# Side-chain substitutions in a minibinder against Tolumonas Syd

The target was protein Syd from Tolumonas: MADQVICALSDVFARWFAYQQQRGIQVCCPEDELRPSPCRYDAQHPERWKPWSRPEMSDLQNIASALECVFHPAIHAYYGHGYAGQITASFKGLAVTLVQPWNEEDFERLQQNLVAHVLMLRRLKLPITLFLATVSDESRVISLDNETGEVVLEQLGKKKRWVLADSLPAFLQRLSPLAQTAVTPAVPVNLPA

The starting design was a helical minibinder of 63 residues: MRKYIKRIMKFWFENPEDFLEEGKELAESGRKEALKFLIEAFEDFPERNEELLEKLKKILEER

Predicted structure:
């Protein structure tokens, strides 16, 4: 399972970035412009980034232990594989934005957010899901079902779910890249700091 | 905080009394690490209720 997720996610990273390049789109990160990340690759153009894969996978075992919960193996690979900025793709016509950490600090924040998410699901007596991606509808999220490993579209705080794929690798393999929207830096890149 | 994670957290943090009760239950059951993660997530949320944050921190300190 973990190897399949890593392979599929690496492929999404590569296909998405190549898609931008083929369309003449320069991939830039506006919201995290000054934060360090291994995603940055060009000292002359620090706003530019590309998805970055860790040499060795990390995991979420610390928060799973803190929650006294066994996480589905797919989530460890999904969040432990690497870093990225905003990655937008289409799943069978549905536009999705993948949640991914930007750097190690952001990976730590993601862990805190996942704990809060799981704790609130438990309080509402809802099945445990782990968020993966967002859609344009702010009340909905794409998540991994922790018990079954299915990828579902769900409404936050509700038990109704729609199965999108039987597994996380299957979901990722069906993603088609979308063009990154144009981003304007807050300060022109040709001005000194 | 990434804006997409922020919208998920905003949904959960709009009902702050649930977090206070959760914090108390975590402390009572001895799950300090989960409580620390919850406090850190809430502390990182820009629109957080500061009074609630301080109550959660006191609960952690008392345990």
């Amino acid at each position: 399972m973990a190897d399949q997720v890593i392979c599929a996610l690496s492929d999404v990273f590569a296909r998405w970035f190549a898609y931008q390049q083929q369309r003449g789109i320069q991939v830039c990160c506006p919201e995290d412009e000054l934060r360090p990340s291994p995603c940055r690759y060009d000292a002359q153009h620090p706003e530019r980034w590309k998805p970055w894969s860790r040499p060795e996978m990390s995991d979420l075992q610390n928060i799973a232990s803190a929650l006294e919960c066994v996480f589905h193996p797919a989530i460890h690979a999904y969040y432990g594989h690497g870093y990225a900025g905003q990655i937008t793709a289409s799943f069978k016509g549905l536009a999705v934005t993948l949640v991914q950490p930007w750097n190690e600090e952001d990976f730590e924040r993601l862990q805190q957010n996942l704990v809060a998410h799981v704790l609130m699901l438990r309080r509402l007596k809802l099945p445990i899901t782990l968020f993966l991606a967002t859609v344009s509808d702010e009340s909905r999220v794409i998540s991994l079902d922790n018990e079954t490993g299915e990828v579902v579209l769900e409404q936050l705080g509700k038990k109704k779910r729609w199965v999108l794929a039987d597994s996380l690798p299957a979901f990722l393999q069906r993603l088609s890249p979308l063009a990154q929207t144009a981003v304007t830096p807050a300060v022109p890149v040709n001005l000194p700091a | 905080m990434r804006k997409y994670i922020k919208r998920i957290m905003k949904f959960w943090f709009e009902n702050p009394e649930d977090f206070l009760e959760e914090g108390k239950e975590l402390a009572e059951s001895g799950r300090k690490e989960a409580l620390k993660f919850l406090i850190e997530a809430f502390e990182d949320f820009p629109e957080r209720n500061e009074e609630l944050l301080e109550k959660l921190k006191k609960i952690l300190e008392e345990r």

The site centred on the target helix bearing R109, Q112, A116, L119, M120 and R123. The binder's helix 1 lay between this helix and target residues including F131 and T134, its helix 2 faced L119 and R123, and its helix 3 reached I63 and A66. All structures and binding outcomes came from a structure prediction model, and none was measured experimentally. Mutated positions always belong to the binder.

## The binder's amino terminus and helices 1 and 3

Round 1 introduced M1->S + E33->M + E40->Q, and computed binding went up. M1 had made no consistent contact, whereas serine grazed the target's L98, V99 and Q100. Position 33 still only brushed target A66, and glutamine kept the glutamate's hydrogen bond to target Q112. These modest differences did not clearly explain the gain. The variant became the current lead.

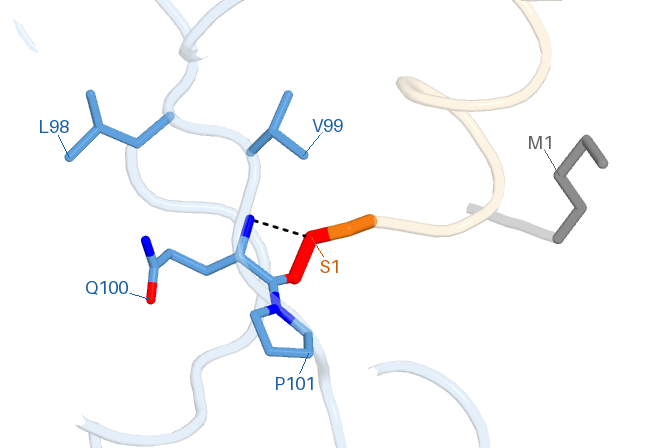
M1->S near target L98, V99, Q100 and P101, with the old binder overlaid on the new pose, the old side chain gray, the new one orange and target residues blue. Dashes in these pictures mark polar contacts in a single prediction; the text counts only contacts that most of the models share.

In round 2, R2->K + M9->N + F37->W made the modelled interaction much weaker. Lysine lost the arginine's contacts with target R35 and D106, and asparagine gave up the methionine's packing against target N113, A116 and H117. Tryptophan added target N62 to the phenylalanine's partners, but this probably could not offset the loosening of helix 1.

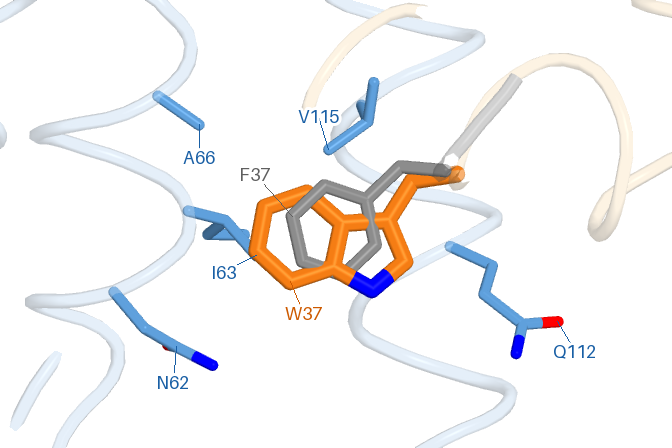
F37->W beside target N62, I63, A66, Q112 and V115.

Round 3, I5->L + M33->L + A41->L, scored far below the current lead. L5 retained target N113 and F131 but lost V99 and L110. L33 settled against target A66, while L41 reached no partners beyond the alanine's Q112 and N113. The binder's M9 also left target A116 and H117, so the new side-chain shapes may have disturbed neighbouring packing.

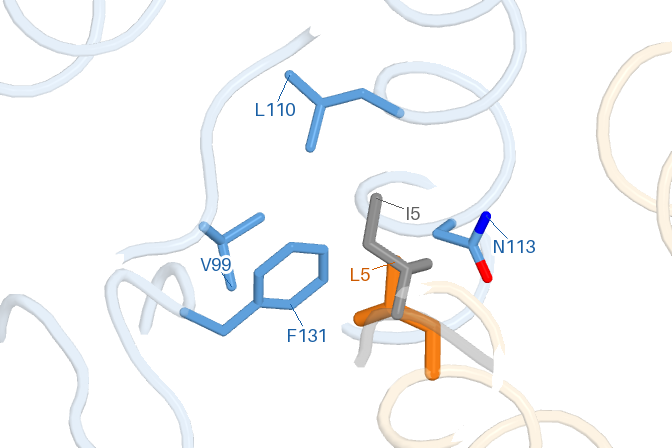
I5->L among target V99, L110, N113 and F131.

## Binder helix 2 and the target's R123

With Y4->E + E25->I + L26->Y in round 4, the modelled interface deteriorated sharply. E4 hydrogen-bonded to target T134 but lost the tyrosine's bond to Q86. Isoleucine could not maintain E25's salt bridge to target R123, and Y26 merely took over the leucine's contact with L119. Either lost polar interaction could have contributed.

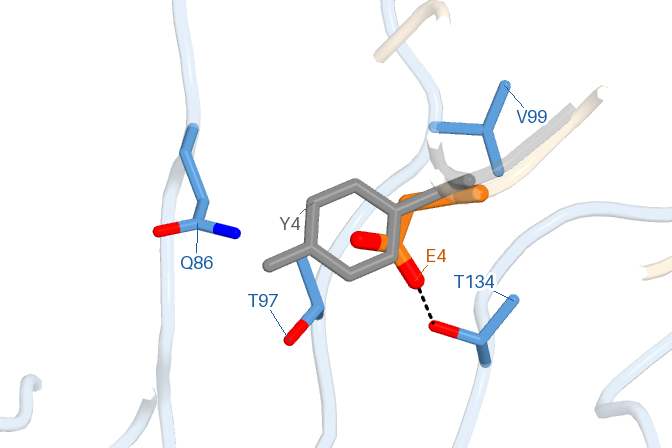
Y4->E with target Q86, T97, V99 and T134.

Round 5 combined R7->Q + E21->D + E22->R, and computed binding went down steeply. Q7 lacked the arginine's hydrogen bond to the target's V135 backbone. The binder's D21 and D18 gained salt bridges to target R123, but positions 22 and 25 lost theirs. Arginine at 22 also left target M120 and brought a positive charge beside R123, a probably unfavourable pairing.

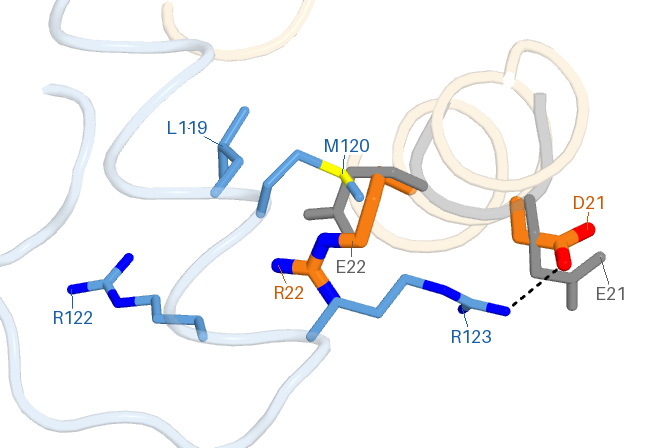
E22->R and E21->D facing target L119, M120, R122 and R123.

The mutations of round 6, I5->V + E22->M + F37->Y, were expected to enhance affinity. Methionine surrendered the salt bridge to target R123 but stayed against L119, M120 and R123, suggesting that an uncharged, flexible chain suited this largely greasy patch. Tyrosine kept the phenylalanine's partners, while valine held target N113 and F131 and lost V99 and L110. The contacts did not single out a cause, and all three mutations were carried into the current lead.

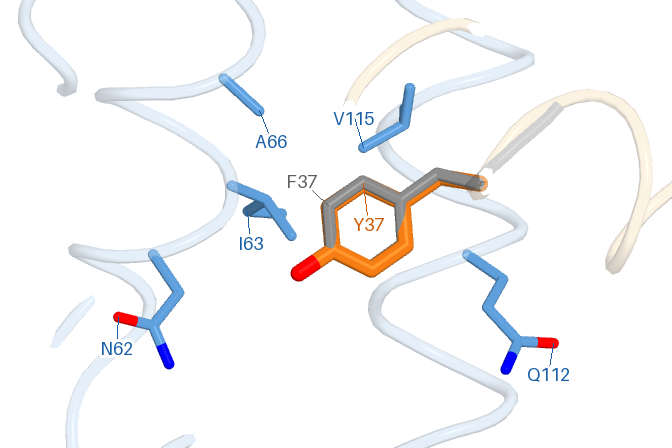
F37->Y against target N62, I63, A66, Q112 and V115.

## The seating of binder helix 1

In round 7, R2->S + V5->L scored below the current lead. Serine removed a positive charge near target R35 and R109, but also the arginine's packing against R109. Leucine added a contact with target L110. Since leucine had now accompanied a decline twice, position 5 may prefer a β-branched residue, although neither round isolated it.

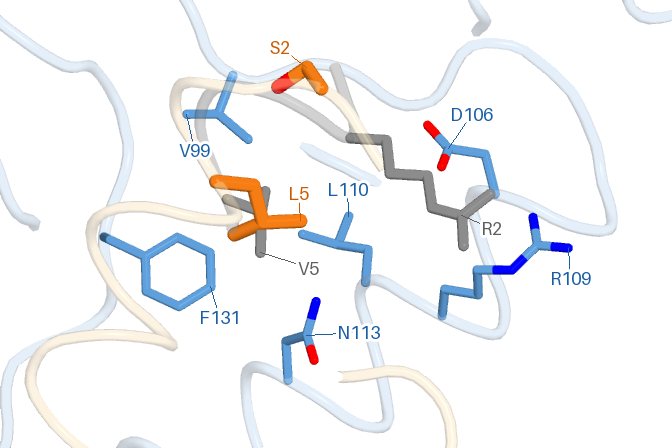
V5->L and R2->S near target V99, D106, R109, L110, N113 and F131.

The modelled interaction got weaker with R2->V + Y4->F + A34->M in round 8. Lacking the hydroxyl, F4 lost the hydrogen bond to target Q86, and it left T97 too. V2 touched target D106 instead of R109. M34 spread across target A66, L67, E68 and L119, apparently displacing the binder's L26 and L38 from L119.

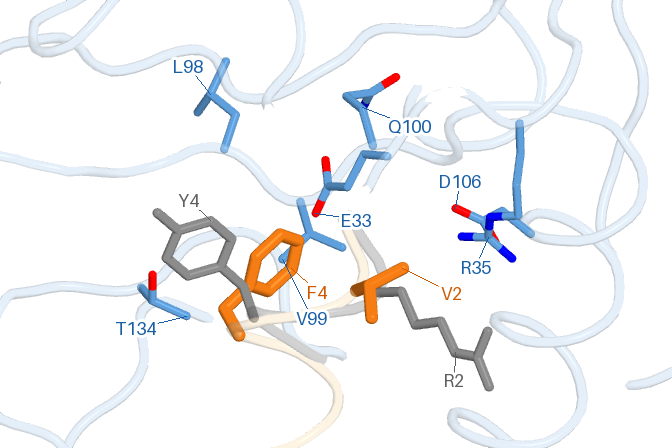
Y4->F and R2->V with target R35, L98, V99, Q100, D106 and T134.

Round 9 tested S1->Q + L38->Q + A41->Y, and computed binding went down markedly. Q1 lost the serine's light contacts, and polar Q38 kept target L119 but not A116, which the bulky Y41 now reached. The binder repositioned, with its Y4 bonding to target H117 instead of Q86. Crowding at 41 and lost hydrophobicity at 38 were both plausible causes.

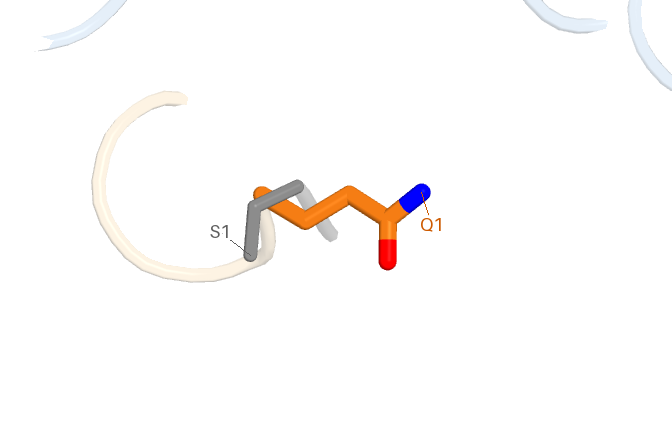
S1->Q, with the old binder overlaid on the new pose and no target residue near enough to draw.

Round 10, R31->K + D44->N, left the modelled interaction essentially unchanged, and the current lead was retained. Lysine lost contact with target E68 and remained near the like-charged R122. Asparagine traded the salt bridge to target R109 for a hydrogen bond to Q112, perhaps an even exchange.

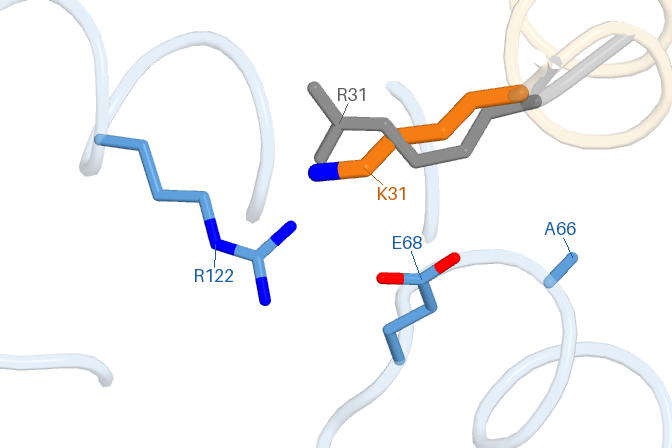
R31->K near target A66, E68 and R122.

In round 11, I8->M + L26->E was expected to reduce affinity. I8 had rested against target F131, T134 and V141, whereas methionine met A116, H117 and M120 in an altered binding orientation. E26 gained a salt bridge to target R122, but the binder's Y4 again abandoned Q86. The compact isoleucine may have helped hold helix 1 in register.

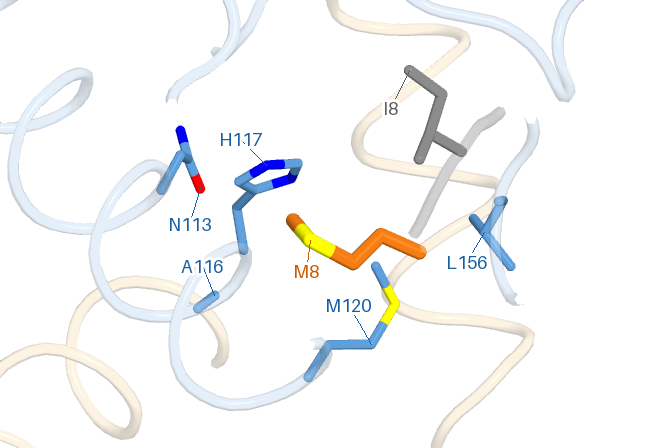
I8->M with target N113, A116, H117, M120 and L156, the old binder overlaid on the new pose.

## Binder helix 3 and the flanking contacts

The modelled interface deteriorated greatly in round 12, with R7->E + Y37->Q. E7 lost the hydrogen bond to the target's V135 backbone and placed a negative charge beside E138. Q37 kept target Q112 and V115 but, without a ring, no longer covered I63 and A66. The binder settled differently, plausibly because two separate footholds had weakened.

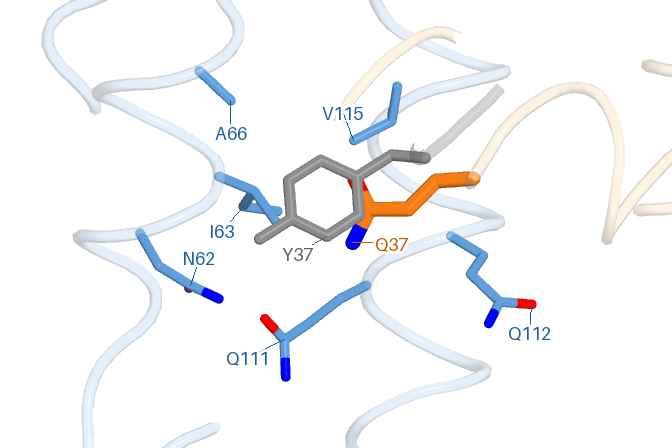
Y37->Q beside target N62, I63, A66, Q111, Q112 and V115.

Round 13, R2->K + A34->V, scored far below the current lead. Lysine left target R109 and only grazed L191. Valine pressed against target A66, L67 and L119, where alanine had made only glancing contacts, and the binder moved, pulling its Y4 off target Q86 and T97. Together with round 8, this suggested little spare room at position 34.

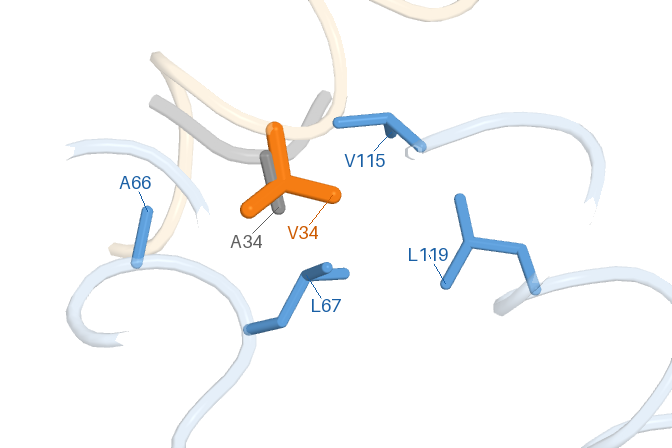
A34->V among target A66, L67, V115 and L119.

With R2->Y + E21->W + Q40->T in round 14, computed binding went down sharply. Tyrosine preserved the contact with target R109, but the salt bridges from binder positions 21 and 25 to target R123 both disappeared. The shorter T40 touched target Q112 without the glutamine's hydrogen bond. These polar losses probably accounted for much of the decline.

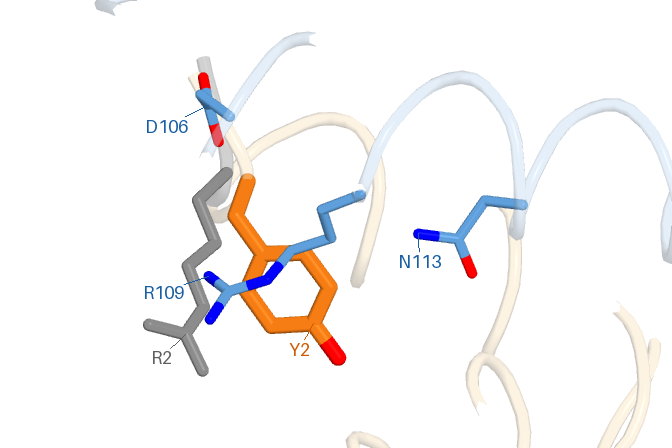
R2->Y near target D106, R109 and N113.

In round 15, R31->S + L38->F made the modelled interaction stronger. Phenylalanine kept the leucine's contacts with target A116 and L119 and extended to M120. Serine only skimmed target A66 and E68, but removed the positive charge near R122. Fuller hydrophobic coverage and reduced repulsion could each have helped, and this variant became the current lead.

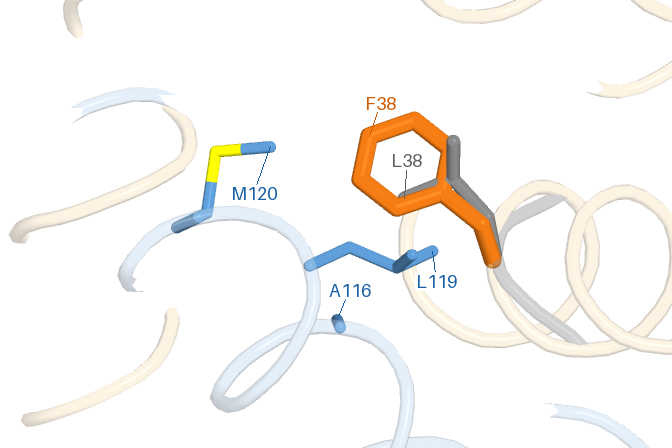
L38->F against target A116, L119 and M120.

Round 16, E25->D + L26->H + D44->N, scored below the current lead. The shorter D25 lost the salt bridge to target R123, and histidine offered L119 a more polar partner than leucine. N44 again exchanged target R109 for Q112. Because that mutation had been part of a neutral round, the helix 2 mutations were the likelier cause.

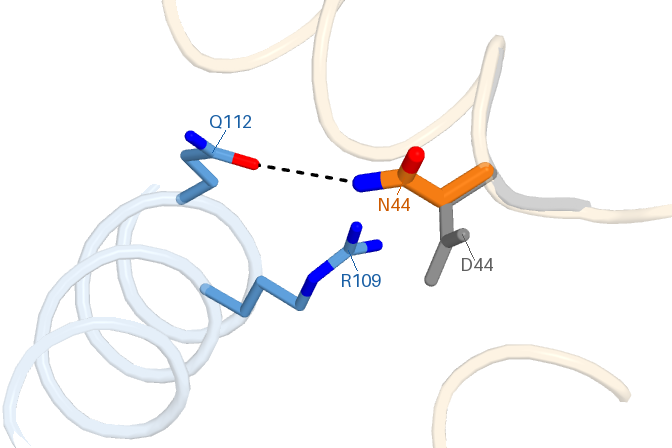
D44->N between target R109 and Q112.

## The interface as a whole

The best design came from round 15 and scored far above the start, with a confidently predicted interface. It carried M1->S + I5->V + E22->M + R31->S + E33->M + F37->Y + L38->F + E40->Q.

Its sequence was: SRKYVKRIMKFWFENPEDFLEMGKELAESGSKMALKYFIQAFEDFPERNEELLEKLKKILEER

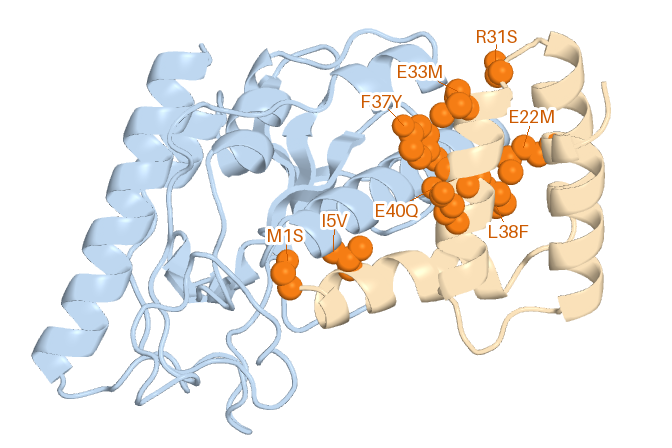
The final complex, with the target pale blue, the binder pale orange and side chains that differ from the start as orange spheres.

Because mutations were always combined, individual preferences remain inferences. On binder helix 1, the predictions favoured tyrosine at 4 to bond with target Q86, arginine at 7 for the V135 backbone, and β-branched residues at 5 and 8 against F131. M9 lay against target N113, and the never-varied W12 engaged H117, M120, L121 and L124. Every round that replaced the binder's R2 scored lower, despite the positive charges around it.

Over the target's A116, L119 and M120, the predictions favoured hydrophobic cover from binder M22, L26 and F38, bordered by glutamates at 21 and 25 for target R123. On helix 3, they favoured tyrosine at 37 across target I63 and A66, and glutamine at 40 bonding to Q112. They disfavoured enlarging the binder's alanines at 34 and 41, placing positive charge against target R123 or negative charge against E138, and adding contacts at the expense of the original seating of helix 1.